# Engineering an antibody Fv against a TUDOR domain-containing protein

The target is the hypervirulence associated protein TUDOR domain-containing protein from Saccharomonospora.

Target sequence: MAEFKKGDRVRWDAGNQSSVGTVERKITSDTEAGGRSVRASEEHPQYLVRSEKSGKTAVHHPDKLHKAD

Starting Fv, numbered sequentially along each chain: VH: EVKLDETGGGLVQPGRPMKLSCVASGFTFSKFVMNWVRQSPEKGLEWVAQISRKELLGETYYSDSVKGRFTISRDDSKSSVYLQMNNLRAEDMGIYYCTSRNVYVDYWGQGTLVTVSA VL: DVVMTQTPLSLPVSLGDQASISCRSSQSLEDSYGTNWLHWYLQKPGQSPKLLIYKASTRASGVPDRFSGSGSGTDFTLKISRVEAEDLGVYFCSQVLQVPYTFGGGTKLEIK

Here is the predicted structure of the unmutated complex.
């Protein structure tokens, strides 16, 4: 599993779009974040990210995130 | 014992503001996402607003019907959530519940009645 | 917005009957881990709603085992195996997959 930390610049695809942003938080338990219900655990974390362009947050599985230069 | 206690409802004229408060006890408030949900005979249950945990940036979300007019906020030191309602309309009438949720529980208050009357 | 459609709107029963309530969503409520973000609530007269079933099929604490939830995706069912007087009231389903969270129109369980 890829691991990210707060401040990492990342890229992800959301529907037909590609976004770039920053990792804000690691989520390690079930919660509501980014406007949705999130399944997460210590073993299977998700990440709260903030888009550079829109400033909006989203929650993504580490498989969907790639480090960006 | 878990308790959510809404206050601040009452009669208000269209176009005027009103602020709702909800005080929580019996659980660790800072670990819960807070929502406001309203209920009217005509529209049933409607989600109004959400504020996330401060650990997760305290992001706020609003239904389209209240966006730009209502502001949700929280004060974890007072175990309280608030709803500032500006430019109230007849369509905003109803019983307003604060709710708190984590993985396993979903607590609701008793509600506070908001009446908007010309 | 995800539209939630409950049927029936009114469900008259005799005590001891089985009751079944349907909830359908305009889009799938299943996340990528297979979790269905659908909750059921009961609102008794003069009370606020109380959680009965969360994540489609898990009973909330203190809810009797005569209540069961099932379904996935867009089609969900709440069943009560033997209706008791304290079960009477209005039942709501709600999607909590994503904002705006939305509710079904309610099903009134009443004596007939």
């Amino acid at each position: 599993m890829a691991e990210f930390k707060k401040g990492d610049r990342v890229r992800w695809d959301a529907g037909n779009q590609s976004s770039v942003g920053t990792v804000e938080r690691k989520i390690t338990s079930d919660t509501e974040a980014g406007g949705r219900s999130v399944r997460a655990s210590e073993e299977h974390p998700q990440y709260l990210v903030r888009s550079e362009k829109s400033g909006k947050t989203a929650v993504h599985h580490p498989d969907k995130l790639h480090k960006a230069d | 014992e878990v308790k959510l206690d809404e206050t601040g409802g009452g009669l208000v004229q269209p176009g005027r503001p009103m602020k709702l408060s909800c005080v929580a006890s019996g659980f660790t408030f800072s670990k819960f996402v807070m929502n406001w949900v309203r209920q009217s005979p005509e529209k049933g249950l409607e989600w109004v607003a959400q504020i996330s945990r401060k650990e997760l940036l305290g992001e706020t979300y609003y239904s389209d019907s209240v966006k730009g007019r209502f502001t949700i906020s929280r004060d974890d030191s007072k175990s309280s959530v608030y709803l500032q309602m500006n430019n109230l309309r007849a369509e905003d009438m109803g019983i307003y519940y604060c709710t708190s949720r984590n993985v396993y529980v979903d607590y609701w208050g008793q509600g506070t009645l908001v009446t908007v009357s010309a | 917005d995800v539209v939630m459609t409950q049927t029936p709107l009114s469900l008259p029963v005799s005590l001891g009957d089985q009751a079944s309530i349907s909830c359908r969503s305009s889009q799938s409520l299943e996340d990528s881990y297979g979790t269905n973000w659908l909750h059921w609530y009961l609102q008794k007269p003069g009370q606020s709603p109380k959680l009965l079933i969360y994540k489609a099929s898990t009973r909330a604490s203190g809810v009797p085992d005569r209540f069961s939830g099932s379904g996935s995706g867009t089609d969900f069912t709440l069943k009560i195996s033997r209706v008791e007087a304290e079960d009477l009231g209005v039942y709501f389903c709600s999607q909590v997959l994503q904002v705006p969270y939305t509710f079904g129109g309610g099903t009134k369980l009443e004596i007939k």

All structures and outcomes here are computed predictions, untested by experiment.

## Heavy-chain CDR-H2 and the light-chain framework

The first mutant combines heavy-chain N35T and L56I, and it underperforms the starting design in silico. In CDR-H2, L56 lies against target R25 and T31, whereas I56 reaches only T31. Isoleucine branches nearer the backbone, which may fit this surface less well. Heavy-chain position 35 also loses a faint contact with target E32, and the salt bridge from heavy-chain E59 to target R50 disappears. The starting design remains the parent.

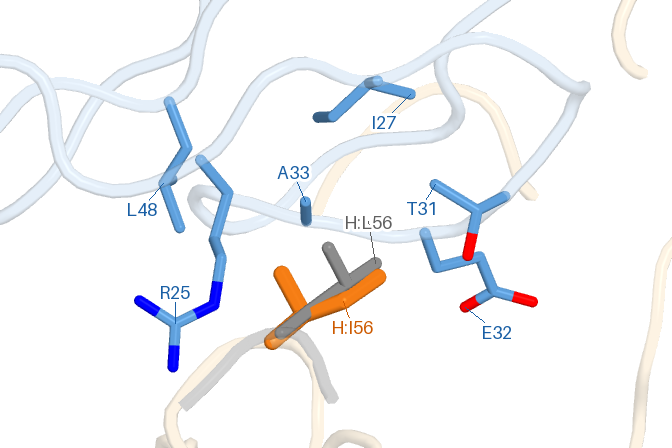
Heavy-chain L56I near target R25, I27 and T31, with the old side chain gray, the new one orange and the target blue. Only one of the repeated predictions is pictured each time, with dashes for its possible hydrogen bonds; the text counts only contacts that most of the models share.

Light-chain W37L and V99T together are expected to reduce affinity. The broad ring of framework residue W37 covers target S37, V38 and R39, while leucine only grazes S37. Light-chain T99 keeps the main-chain hydrogen bond to target G35 and adds one from its hydroxyl. That gain apparently cannot repay the lost packing, and neither mutation is kept.

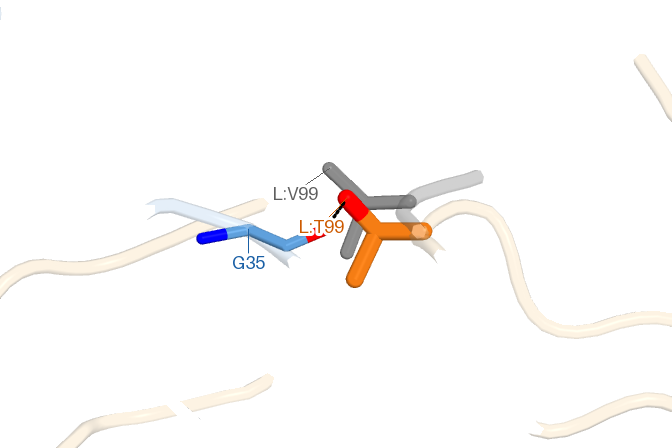
Light-chain V99T beside target G35.

With heavy-chain L56Y and V103A plus light-chain W37Y, computed binding goes up. Heavy-chain Y56 retains target R25 and T31 and extends to I27, a nonpolar partner for its ring, while neighbouring heavy-chain L57 picks up target R25. Heavy-chain A103 still meets target D30. Light-chain Y37 covers only target S37, and light-chain Y33 loses its packing against target H61. Broader CDR-H2 packing is a plausible source of the gain, though no mutation is isolated. All three enter the new parent.

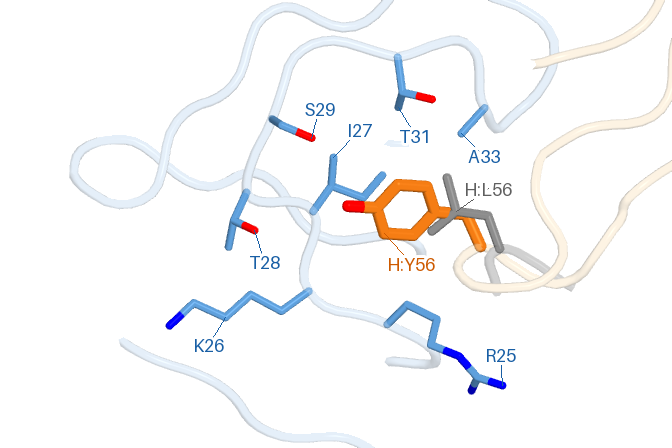
Heavy-chain L56Y with target R25, I27 and T31.

The mutant carrying heavy-chain R53K and Y56F is a poorer predicted binder. K53 forms a hydrogen bond to target T31, which arginine only brushed, and F56 adds target A33 to the ring's contacts. Elsewhere, heavy-chain V33 and light-chain Y101 stop packing against target E32, and heavy-chain L57 leaves target R25. These losses may outweigh the local gains, and the parent stands.

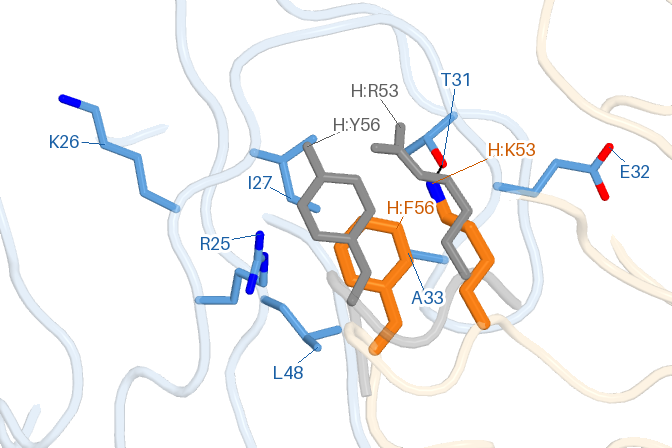
Heavy-chain Y56F and R53K near target R25, I27, T31 and A33.

## The loops around target residues 24 to 39

For heavy-chain V33Y with light-chain Q98D, the predicted effect is strongly negative. In the parent, V33 rests against target E32 and Q98 against target R36. The mutant cannot be placed reliably on the target, so its contacts are unknown. A bulky tyrosine might crowd E32, but the new aspartate could also be responsible. Both are discarded.

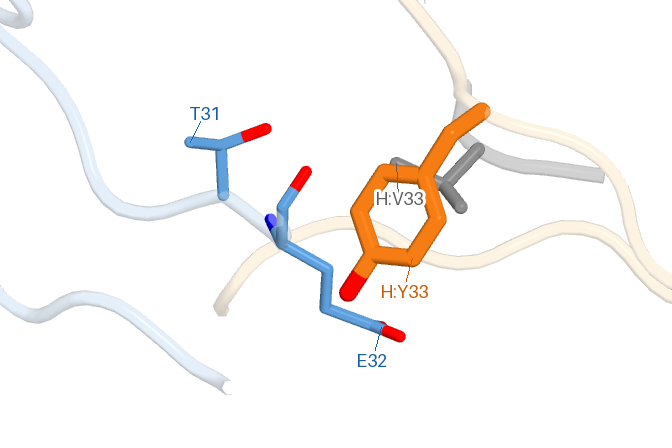
Heavy-chain V33Y laid onto the parent's pose, beside target T31 and E32.

Heavy-chain G58S with light-chain L97Y outperforms the parent in silico. Neither glycine nor serine at heavy-chain 58 holds a steady target contact. Light-chain 97 bonds to target S37 backbone to backbone, with either side chain. The contacts therefore do not explain the gain. Both mutations are carried forward.

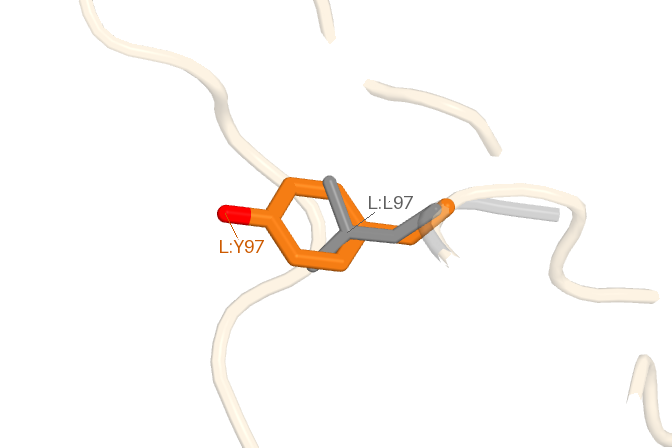
Light-chain L97Y, with no target residue near enough to draw.

Heavy-chain Y56I and L57R send computed binding sharply down. I56 trades target R25, I27 and T31 for A33. R57 forms a salt bridge with target E24, but gives up leucine's contact with target L48 and brings its positive charge close to target R50. The Fv shifts, and despite some new contacts, heavy-chain Q50 loses its hydrogen bond to target E32. Lost packing and charge repulsion probably both contribute, and the parent is retained.

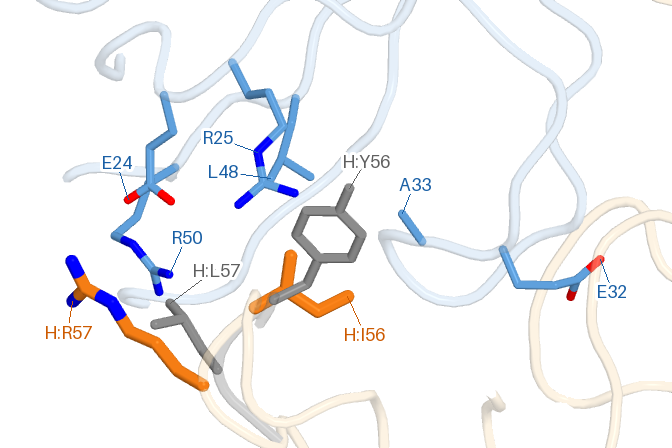
Heavy-chain Y56I and L57R near target E24, A33 and R50, with the parent laid onto the new pose.

Combining heavy-chain L57Y with light-chain T35S and Q98D is expected to reduce affinity greatly. The parent's L57 sits against target E24, R25 and L48, its T35 hydrogen-bonds to target R39, and its Q98 skims target G35 and R36. No dependable binding mode emerges for the mutant, which is dropped. The earlier Q98D mutant behaved likewise, casting suspicion on that aspartate without isolating it.

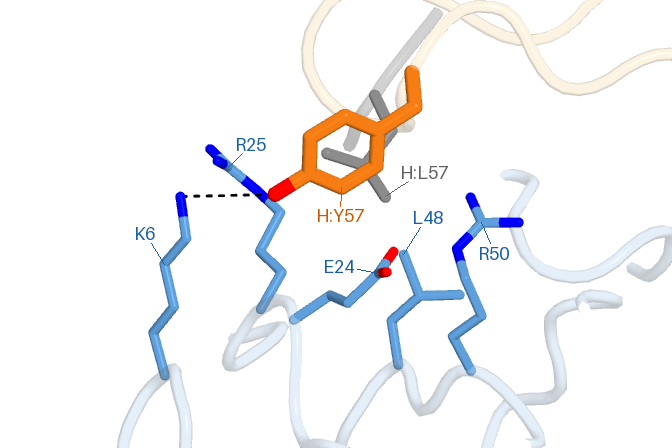
Heavy-chain L57Y with target E24, R25, L48 and R50.

Heavy-chain S52R with light-chain Y33D and Y101F gives a far poorer predicted binder. In the parent, S52 lies at the edge of target E32, Y101 hydrogen-bonds to that glutamate, and Y33 leans on target R39. The mutant's placement is uncertain. Phenylalanine lacks the bonding hydroxyl, aspartate lacks the ring, and arginine may be too large for serine's space, so any could be costly. None is kept.

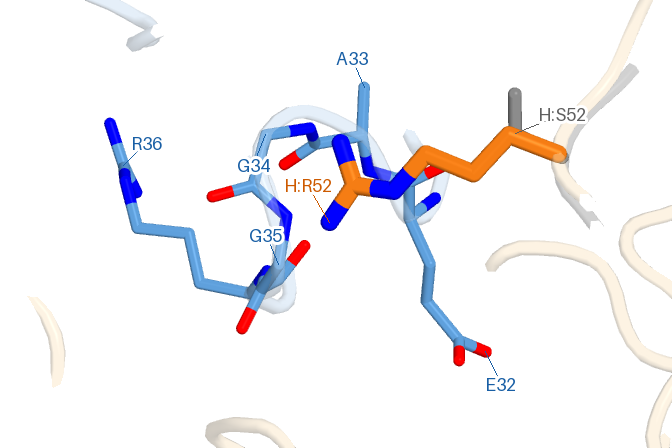
Heavy-chain S52R laid onto the parent's pose, near target E32 through R36.

The mutant with heavy-chain S52N and light-chain Y37W and V99G underperforms by a wide margin in silico. N52 bonds to the backbone of target E32, and W37 regains target V38 and R39. G99 keeps its backbone bond to target G35 but has no side chain to pack there. Heavy-chain L57 also loses target R25 and L48. Lost packing and a more flexible CDR-L3 may outweigh the additions, and the parent is unchanged.

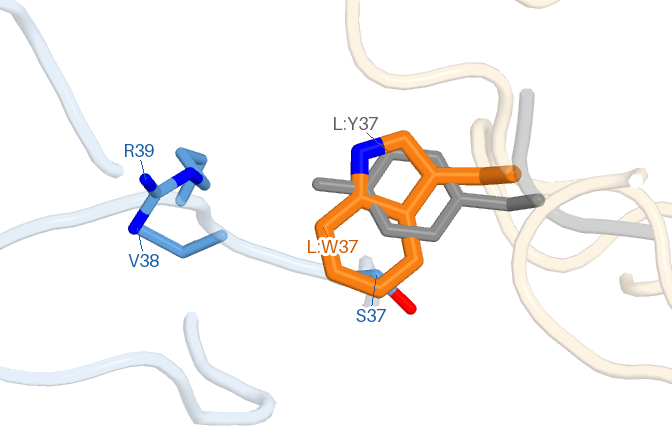
Light-chain Y37W beside target S37, V38 and R39.

## CDR-H2 against the target's strands

Heavy-chain Y56F paired with the light-chain reversion Y97L has a negative predicted effect. F56 adds target A33 and L48, and L97 preserves the backbone bond to target S37. However, heavy-chain L57 leaves target R25, and heavy-chain E59 and Y61 lose hydrogen bonds to target T57 and G34, respectively. Without its hydroxyl, the ring at 56 may settle in a way that disturbs its neighbours. The parent keeps both tyrosines.

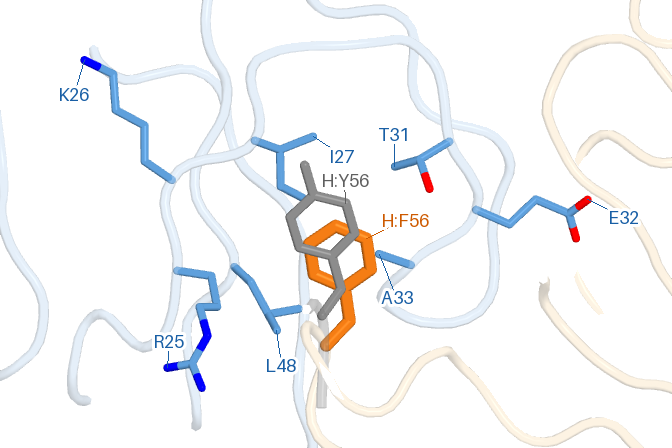
Heavy-chain Y56F with target R25, I27, T31, A33 and L48.

When heavy-chain Y56F is joined by heavy-chain E59N, computed binding goes down steeply. F56 makes the same contacts as in the preceding mutant. N59 still bonds to target T57, but this shorter, neutral side chain loses glutamate's bond to the backbone of target G34. Heavy-chain Y61 also releases G34. The larger drop suggests that E59 matters, although the two mutants differ at light-chain 97 too. Neither mutation is adopted.

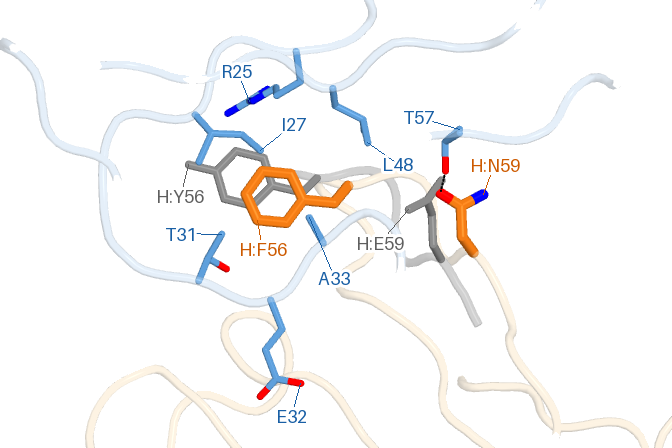
Heavy-chain Y56F and E59N near target R25, I27, L48 and T57.

Heavy-chain V33N, E55D and L57G are together expected to reduce affinity substantially. N33 replaces packing against target E32 with a bond to its backbone, and D55 exchanges a backbone bond to target R25 for a salt bridge. G57 abandons target E24, R25 and L48, and heavy-chain Y56 slips off target I27. New polar contacts seem a poor substitute for this packing, and the mutant is set aside.

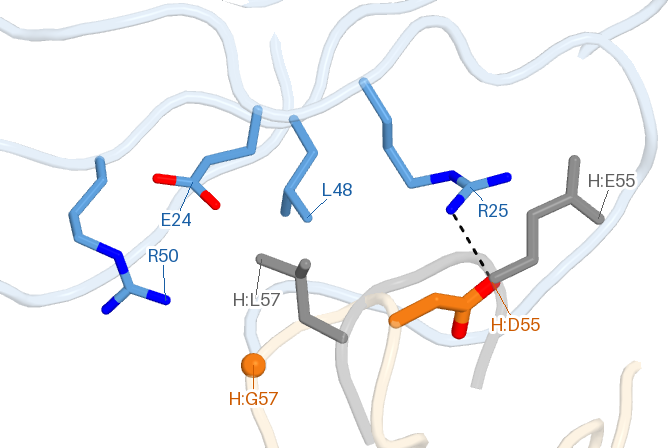
Heavy-chain L57G and E55D with target E24, R25, L48 and R50.

## The partners of target D30, E32 and S37

Heavy-chain Q50K and Y56S with light-chain Y101N make a much poorer predicted binder. The parent's Q50 and Y101 both hydrogen-bond to target E32, and its Y56 covers target R25, I27 and T31. The mutant has no trustworthy modelled arrangement. Lysine could in principle pair with E32, but replacing both rings with small polar groups probably removes too much surface. The parent stays.

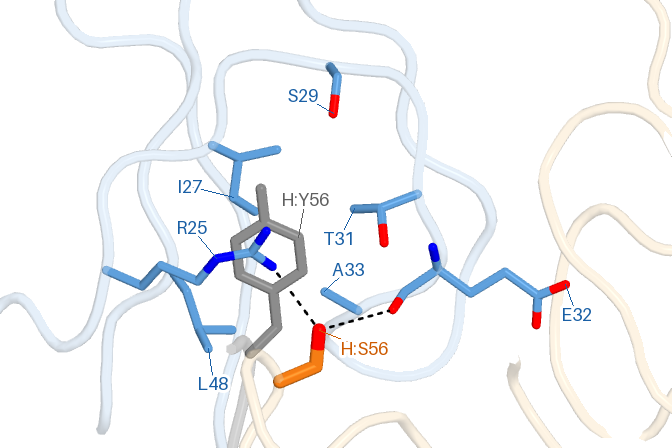
Heavy-chain Y56S near target R25, I27 and T31.

Heavy-chain Q50H with light-chain K55R is expected to enhance affinity. H50 packs against target E32 where glutamine made a hydrogen bond. R55 preserves the salt bridge to target D30, though it approaches the like-charged target R39. Heavy-chain E59 gains contact with target L48, while heavy-chain Y61 and light-chain Y33 lose hydrogen bonds to target G34 and R39. Closer packing may help, but these mixed changes give no clear explanation. This mutant becomes the parent.

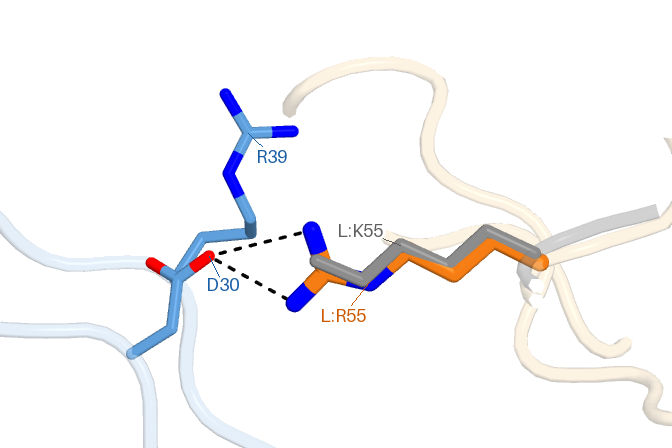
Light-chain K55R with target D30 and R39.

Heavy-chain H50Y with light-chain Y37F and V96L underperforms heavily in silico. The larger Y50 contacts target G35 instead of E32. F37 adds target R39, and L96 gains a main-chain bond to target S37, but light-chain Y97 loses its own bond there and light-chain Y33 comes off target R39. The added bulk may displace the partners of target E32 and S37. These mutations are not retained.

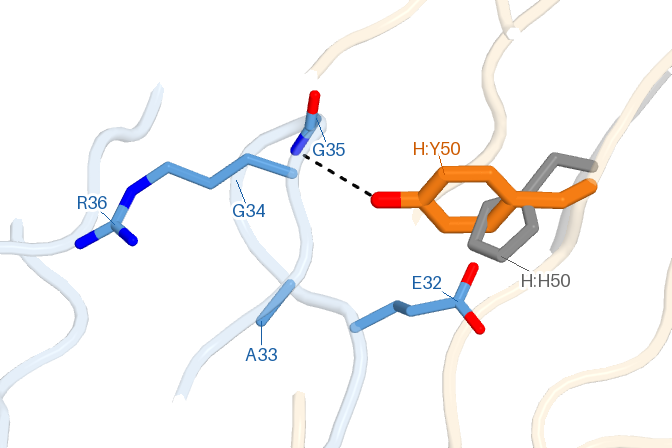
Heavy-chain H50Y near target E32, G34 and G35.

## The interface as a whole

The best design carries heavy-chain Q50H, L56Y, G58S and V103A with light-chain W37Y, K55R and L97Y. It is a far better predicted binder than the starting Fv, and its interface is modelled with confidence.

Final sequence: VH: EVKLDETGGGLVQPGRPMKLSCVASGFTFSKFVMNWVRQSPEKGLEWVAHISRKEYLSETYYSDSVKGRFTISRDDSKSSVYLQMNNLRAEDMGIYYCTSRNAYVDYWGQGTLVTVSA VL: DVVMTQTPLSLPVSLGDQASISCRSSQSLEDSYGTNYLHWYLQKPGQSPKLLIYRASTRASGVPDRFSGSGSGTDFTLKISRVEAEDLGVYFCSQVYQVPYTFGGGTKLEIK

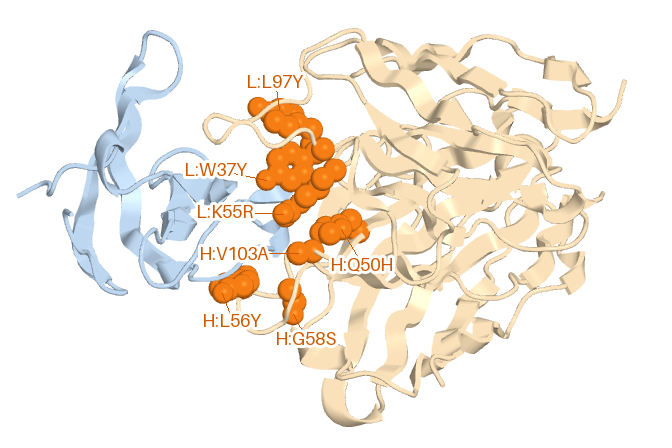
The final complex, with the target pale blue, the Fv pale orange and side chains that differ from the start as orange spheres.

Because every mutant combines mutations, preferences at single positions are inferences. In CDR-H2, the predictions favor tyrosine at heavy-chain 56 over target R25, I27 and T31, leucine at heavy-chain 57 against target E24, R25 and L48, and glutamate at heavy-chain 59 bonding to target G34 and T57.

Around target E32, they favor a positive charge from heavy-chain R101, a hydroxyl from light-chain Y101, and moderately sized packing groups at heavy-chain V33 and H50. Target D30 pairs with a basic residue at light-chain 55. Target G35 and S37 are held by the backbone of light-chain 96, 97 and 99, supported by heavy-chain Y61 and light-chain Y37, while light-chain Y33 and T35 offer target R39 a ring and a hydrogen bond.

The predictions disfavor combinations that replace heavy-chain Y56, even with phenylalanine, put charge, a ring or glycine at heavy-chain 57, introduce tyrosine at heavy-chain 33 or 50, remove the hydroxyl of light-chain Y101, or place aspartate at light-chain 98. Extra hydrogen bonds and salt bridges seldom raise computed binding here when established packing is lost along the way.